Side-chain replacements in a nanobody against a Methanococcoides zinc ribbon protein

The surface covered by the binder was rich in methionine and other nonpolar residues, and it spanned short strands, helices and loops. It belonged to a putative zinc ribbon domain-containing protein from Methanococcoides, possibly a single domain of that protein. The binder was a nanobody of 121 residues. Nothing here was measured: every structure and every effect on binding was computed.

Target sequence: MDMKEFEGMVFCQSCGMPLGKDEDFGTNADGIKNDEYCLYCYQTGKFTQPDITLEEMIEQTSKAIDKEGVMSLEEAKELSQQNIPKLKRWK

Starting nanobody: QVQLQESGGGLVQAGGSLRLSCAASRSLSGLYLMNWYRQPPGMQRELVATIANSDRTDYADSVKGRFTISRDRARNTVYLQMNSLKPEDTGVYYCNAVLAFGSPDNKYDYWGQGTQVTVSS

The two are predicted to dock like this:
């Protein structure tokens, strides 16, 4: 039932965070929803942090996951290190 | 690591109500899904209700209209209100938290210990 929704789930291709509502998505230059990146990573057709490195993104995202309370910072860092390099932005 | 603790189970007559709680040891604001599962005697664990981070809910057909999942973010707690209970609702109820990150295939599950619900005729 609801576990199947993961198979159609969209994840930000910059930071890896899941995107559920239209307002969670970033915007293209014309203001239309961008289907690949979240609002925190991508606005008006540009990355909000264009010079951030992969290592910095991993650190930033790990701290955000830790703040969400699901796992320890150590676990969040392992998760981010394993998955963020595979996202479109960092390939 | 998040720890989940269920409470509110017990013995109830058919037609009665119970409210289950699932308290998380840490904030749940970043969890993608919170679920209630149940395991009836001698059967496999089955999904009962889901609440997404967006507060969107869904239910198994067998409980629609009788059960309600809800969340209190300030208390890090998810609830299952069970009304019009039937003997077939008997089982161990488990709280489950699921984080998905990076892709739909990368899921991390956390489970509570379970709470017994017994509905007598």
């Amino acid at each position: 039932m609801d576990m199947k929704e993961f198979e159609g789930m969209v994840f930000c291709q910059s930071c890896g965070m899941p995107l559920g509502k239209d307002e969670d998505f970033g915007t293209n230059a014309d203001g239309i929803k961008n289907d690949e990146y979240c609002l925190y990573c991508y606005q008006t057709g540009k990355f909000t942090q264009p010079d951030i490195t992969l290592e910095e993104m991993i650190e930033q995202t790990s701290k955000a996951i830790d703040k969400e309370g699901v796992m320890s910072l150590e676990e969040a860092k392992e998760l981010s290190q394993q998955n963020i390099p595979k996202l479109k932005r960092w390939k | 690591q998040v720890q989940l603790q269920e409470s509110g189970g017990g013995l109830v007559q058919a037609g009665g109500s119970l409210r289950l709680s699932c308290a998380a040891s840490r904030s749940l604001s970043g969890l993608y899904l919170m679920n209630w599962y149940r395991q009836p005697p001698g059967m496999q664990r089955e999904l009962v209700a889901t609440i997404a981070n967006s507060d969107r809910t869904d239910y198994a057909d067998s409980v629609k209209g009788r059960f309600t999942i809800s969340r209190d973010r300030a208390r890090n707690t998810v609830y299952l209100q069970m009304n019009s209970l039937k003997p077939e609702d008997t089982g161990v109820y488990y709280c489950n938290a699921v984080l998905a990150f990076g892709s739909p295939d990368n899921k991390y599950d956390y489970w509570g210990q379970g709470t017994q619900v017994t509905v007598s005729s």

Numbering runs sequentially along each chain and follows no antibody scheme. CDR1, CDR2 and CDR3 are the nanobody's binding loops. Each trial made one or more replacements in the parent, meaning the best design up to that point, and was compared with it.

1. The first trial made S103G in CDR3, where the serine only grazed target F11. The variant ranked lower, and the starting design remained the parent. It had no reliable pose on the target, and so faint an original contact did not explain the drop.

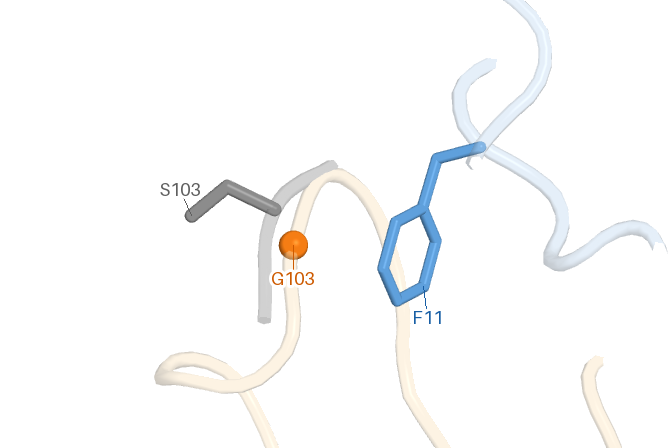
S103G beside target F11, with the old side chain gray, the new one orange and target residues blue, as in all the close-ups. In every panel, a dashed line is a polar contact in that particular model; the description keeps to bonds found in a majority of the models.

2. R26L+L31W+L99V changed two CDR1 residues and one in CDR3, which had rested on target G69, V70 and M71, respectively. Computed binding went down, and the model could not place the variant with confidence. Tryptophan may have been too bulky or valine too short, but the three effects could not be separated.

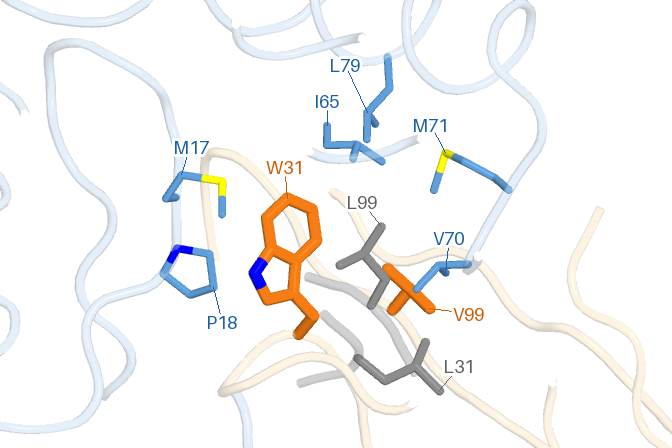
L31W and L99V with target M17, V70, M71 and L79.

3. G102S replaced a CDR3 glycine whose backbone formed a hydrogen bond with that of target G16. This was predicted to weaken binding, and no dependable pose emerged. Glycine permits close backbone approaches and unusual turns, so even a small side chain may have been awkward here.

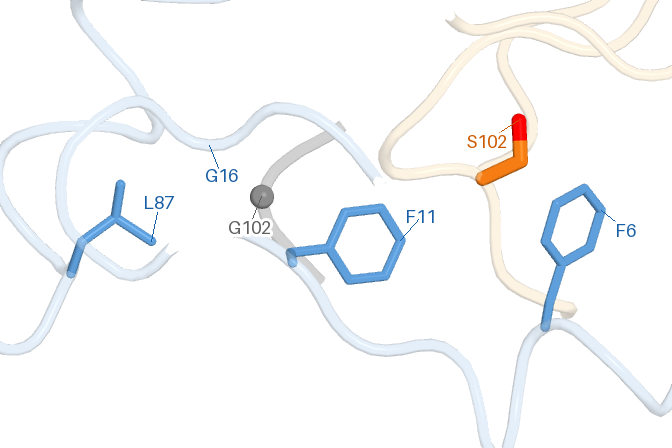
G102S overlaid on the parent's pose, with target F6, F11, G16 and L87.

4. Y59R+Y110K put positive charges in place of two tyrosines, one in CDR2 brushing target M1 and one in CDR3 brushing target V70. The ranking hardly moved, so the parent stayed. Both contacts remained marginal, and binder S29 gained a hydrogen bond to target E68. Neither ring seemed to contribute much in this design.

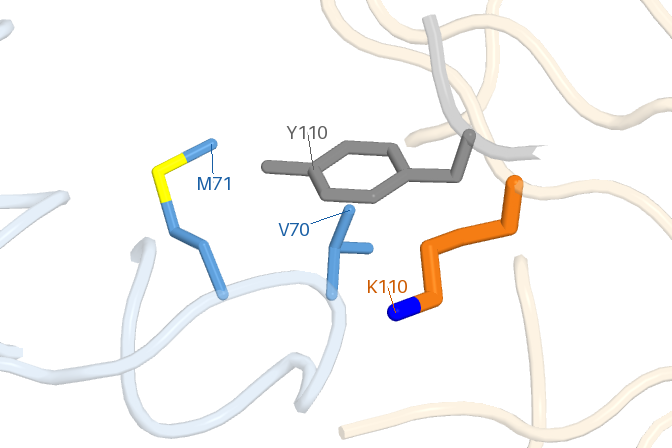
Y110K near target V70 and M71.

5. In Y32P+A100S, the CDR1 tyrosine had lain against target M9 and the CDR3 alanine against target F6 and F11. The pair ranked lower, with an uncertain pose. Proline constrains the backbone, and serine brings a hydroxyl to an oily surface, so either could have been responsible.

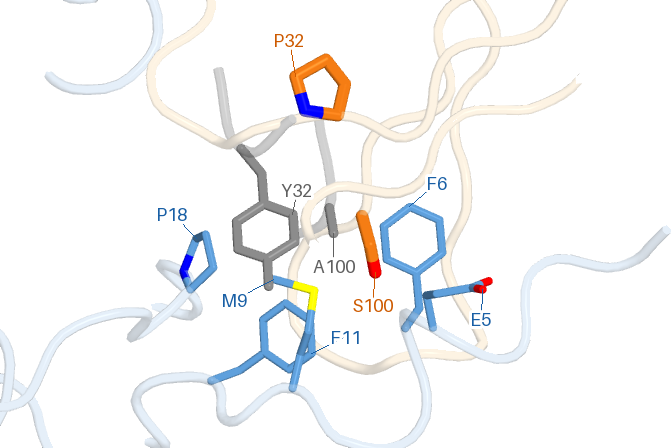
Y32P and A100S with target F6, M9, F11 and P18.

6. N53I+L99F+F101L altered CDR2 and CDR3. Binder N53 had no stable contact, L99 touched target M71, and F101 lay among target G16, M17, T61, I65, L79, S80, N83 and I84. Computed binding went up, and this variant became the parent. In a shifted pose, I53 met target M9 and P18, F99 spread over target M17, I65, V70, M71 and L79, and L101 kept the old contacts except N83 and I84. Binder Y32 also reached target F11, A52 reached target M9, and D55 formed a salt bridge with target K21. Wider nonpolar packing probably helped, though no single replacement could be credited.

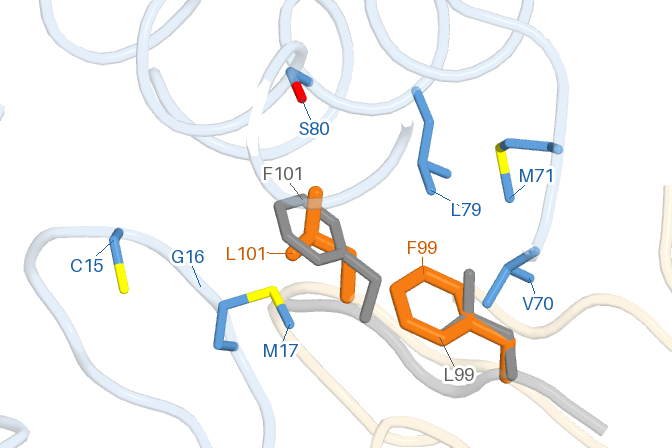
L99F and F101L among target G16, M17, V70, M71 and L79.

7. T57W+L101Q+G102L changed a CDR2 threonine with no lasting contact, the leucine seated between the target's strand and helical residues, and the glycine bonded to target G16. The variant ranked far lower and could not be positioned reliably. A polar amide among nonpolar neighbors and a side chain at position 102 were both plausible causes.

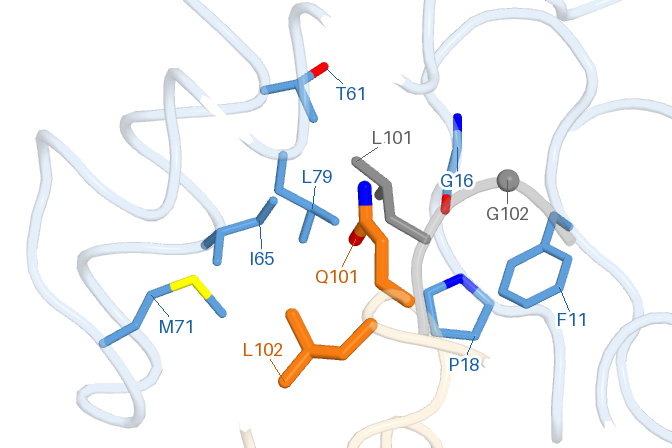
L101Q and G102L with target G16, T61, I65 and L79.

8. L33Y+D58P+G102D came next. In the parent, CDR1 L33 touched target M3 and F6, CDR2 D58 touched target F6, and G102 held its backbone bond to target G16. Computed binding fell steeply, leaving no trustworthy pose. The loss of the glycine was again a suspect, although the larger ring or the rigid proline could also have hurt.

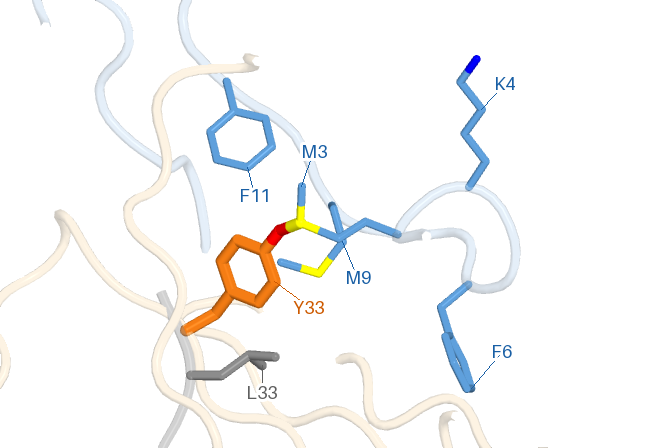
L33Y near target M3, F6, M9 and F11.

9. D58L alone replaced the aspartate lying against target F6. Predicted binding was essentially unchanged, and the replacement was not kept. The leucine touched target M1, E5 and F6, while binder I53 reached target G20. Extra contact near the target's possibly mobile N-terminus apparently counted for little.

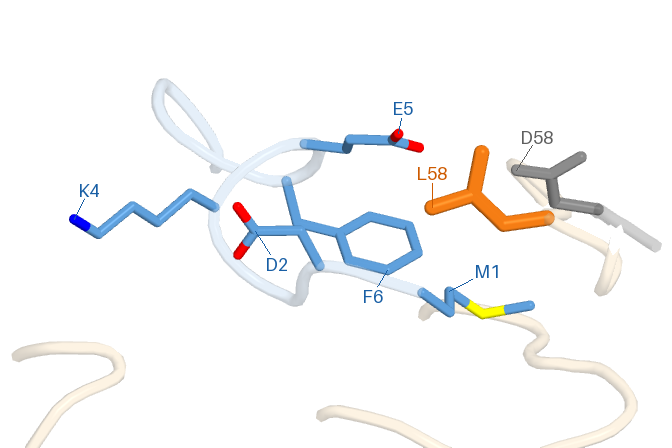
D58L beside target M1, E5 and F6.

10. G30I added a side chain in CDR1, where the glycine had only skimmed target P18. This was predicted to strengthen binding, and it entered the parent. The isoleucine settled against target M17, E68 and V70, probably covering surface that glycine had left open. As a lone replacement, it could be credited with the gain.

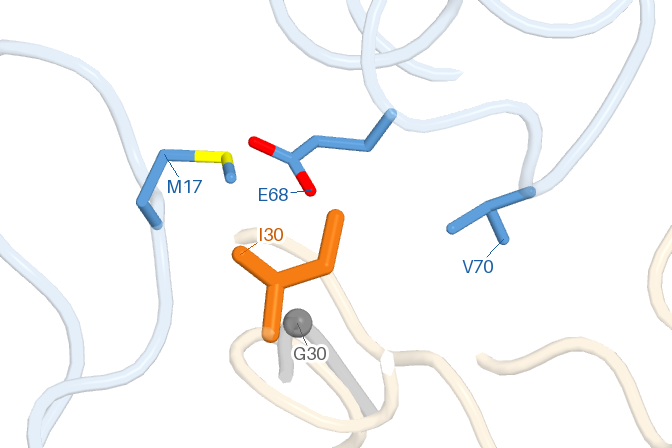
G30I with target M17, E68 and V70.

11. D55F removed the CDR2 aspartate that formed a salt bridge with target K21. The variant ranked about level with the parent and was set aside. The ring lay against the same lysine, so nonpolar contact may have offset the lost charge pair, or neither mattered much.

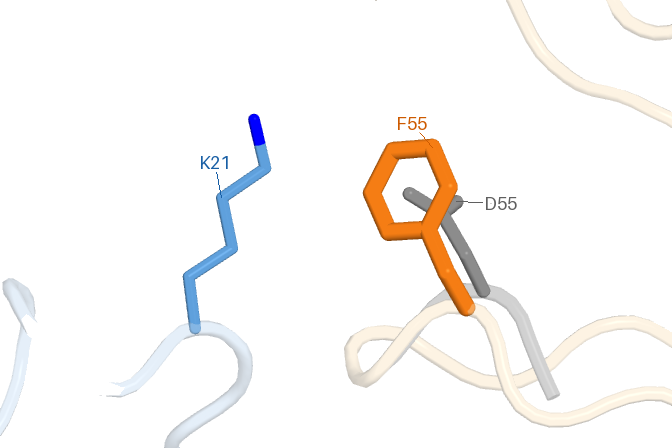
D55F next to target K21.

12. S103N returned to the CDR3 serine at the edge of target F11. A large drop in computed binding followed, with no convincing pose. The contacts offered no explanation, though the shape of the loop may have been sensitive to this position.

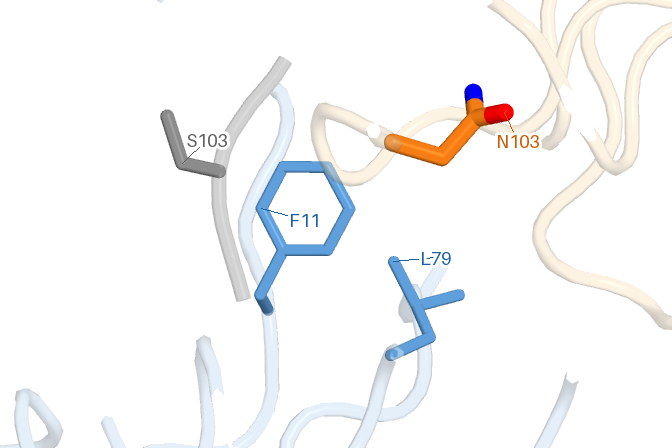
S103N overlaid on the parent's pose, with target F11 and L79.

13. With S27H, a CDR1 serine in faint contact with target E68 became histidine. The ranking held steady, and the parent was retained. Histidine came no more firmly against the glutamate, which suggested a peripheral position.

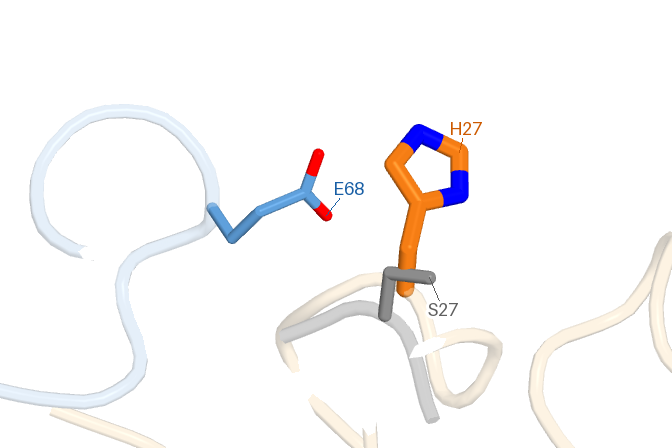
S27H near target E68.

14. R56S+F99L removed a CDR2 arginine hydrogen-bonded to the backbone of target E5, along with the ring covering target M17, I65, V70, M71 and L79. The variant ranked lower. S56 merely brushed target F6 and E7, and L99 reached only target V70 and M71. Binder Y110 lost its packing on target V70, while L47 and T50 picked up target M3. The result fitted a preference for phenylalanine at 99, but the lost hydrogen bond may have shared the cost.

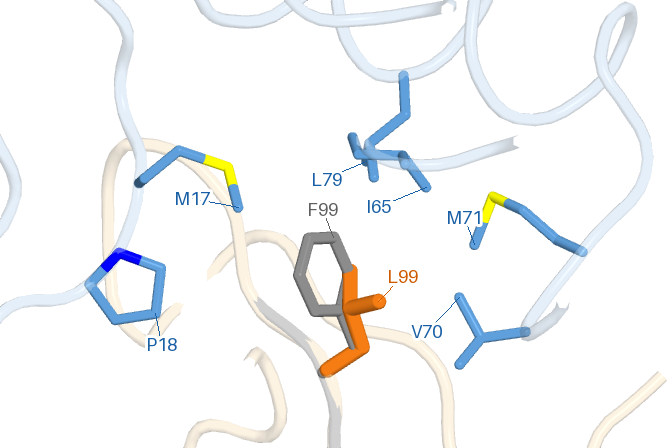
F99L with target M17, I65, V70, M71 and L79.

15. R26T+S103G changed the CDR1 arginine resting on target G69 and the serine grazing target F11. Computed binding rose, and both replacements were carried forward. T26 formed a hydrogen bond with the backbone of target E68, while G103 stayed marginal. Binder R73 came against target K21, and I30 lost target V70. Since S103G alone had ranked lower in trial 1, the new bond was a tempting explanation, but the parent had changed since then and R26T was never tested alone.

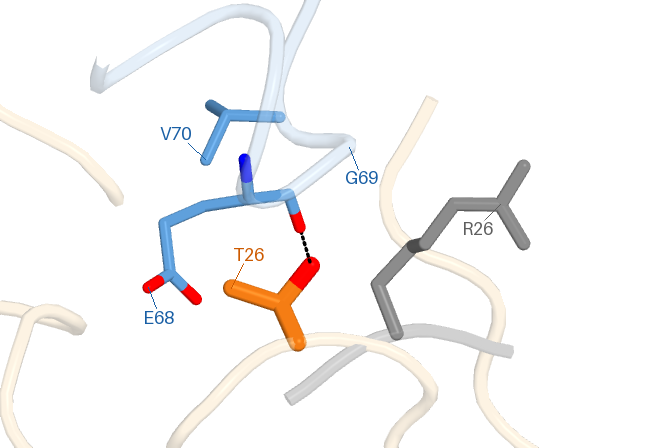
R26T beside target E68, G69 and V70.

16. S54G+G102F took away a CDR2 serine touching target G20 and put a ring on the glycine bonded to target G16. The pair was predicted to weaken binding greatly. G54 only skimmed target G20 and K21, whereas F102 kept the backbone bond and met target G16, T61, I65, L79, S80, N83 and I84. Binder Y32, D58 and R73 lost target F11, F6 and K21, respectively. The ring had entered much of the site used by binder L101 in the parent, and may have disturbed the wider fit.

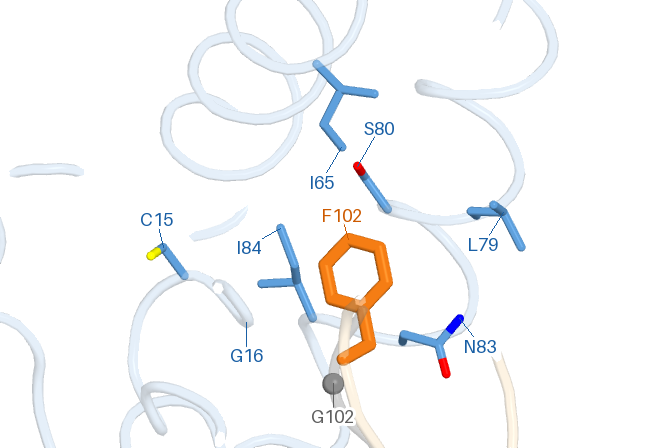
G102F among target G16, I65, L79, S80, N83 and I84.

17. Y59F removed the hydroxyl from the CDR2 tyrosine that brushed target M1. Computed binding stayed about the same, and the parent stood. The phenylalanine made no consistent contact, in keeping with a position at the fringe of the interface.

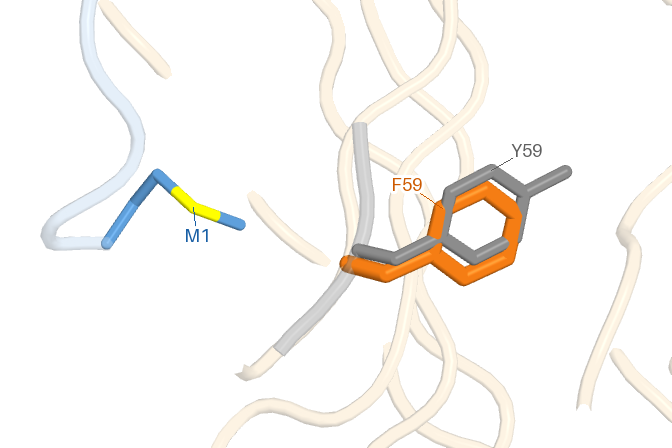
Y59F near target M1.

18. Y32W+N35S enlarged the CDR1 ring lying on target M9 and F11 and shortened an asparagine with no steady contact. The variant ranked roughly even with the parent and was not adopted. W32 added target M3 and P18, S35 stayed clear of the target, and binder S54 gained target M9. There seemed to be room for a larger ring, without a clear benefit.

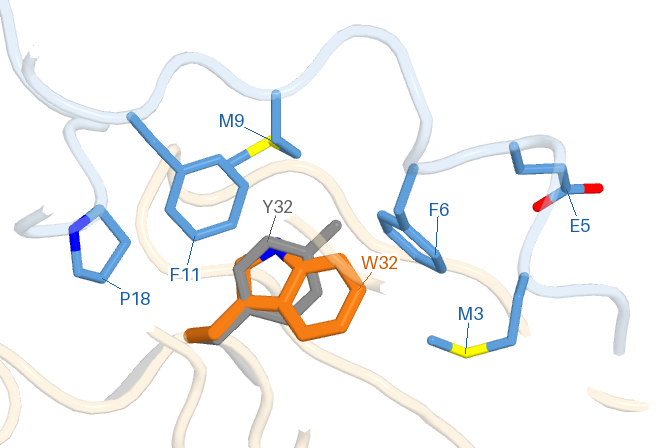
Y32W with target M3, M9, F11 and P18.

The best design overall came from trial 15 and carried R26T+G30I+N53I+L99F+F101L+S103G. It ranked far higher than the starting design, and its interface was predicted with confidence.

Final nanobody: QVQLQESGGGLVQAGGSLRLSCAASTSLSILYLMNWYRQPPGMQRELVATIAISDRTDYADSVKGRFTISRDRARNTVYLQMNSLKPEDTGVYYCNAVFALGGPDNKYDYWGQGTQVTVSS

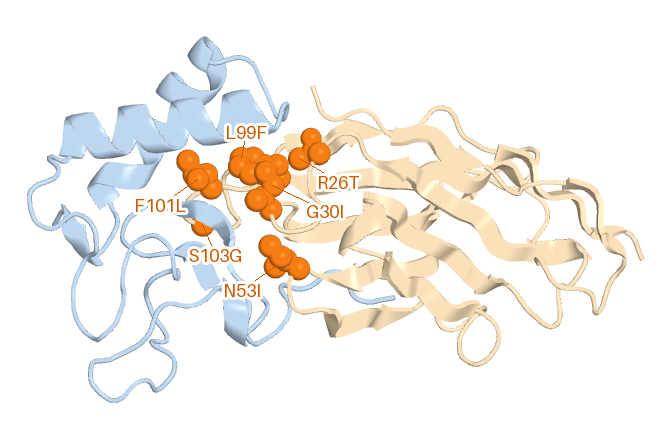
The whole final complex, with the target pale blue, the binder pale orange and side chains that differ from the start as orange spheres.

The predictions favored nonpolar side chains over the patch formed by target M17, I65, V70, M71 and L79. In the binder, that meant an aromatic ring at 99 and leucine at 101, with isoleucine at 30 meeting target M17 and E68 nearby. On the neighboring surface, binder I53 covered target M9 and P18 through G20, while Y32, L33, A100 and P104 shared target F6, M9 and F11. Of the adopted replacements, only G30I showed its benefit in isolation.

Hydrogen bonds accompanied this packing, linking binder G102 to target G16, T26 to the backbone of target E68, and N106 to target N83. The predictions favored keeping glycine at binder position 102, since every variant that replaced it ranked lower. They argued against asparagine at 103 and, less directly, against polar residues at 100 or 101 and prolines at 32 or 58. The substitutions at binder positions 27, 55 and 59, like leucine at 58, made little predicted difference: added contacts helped only in certain places.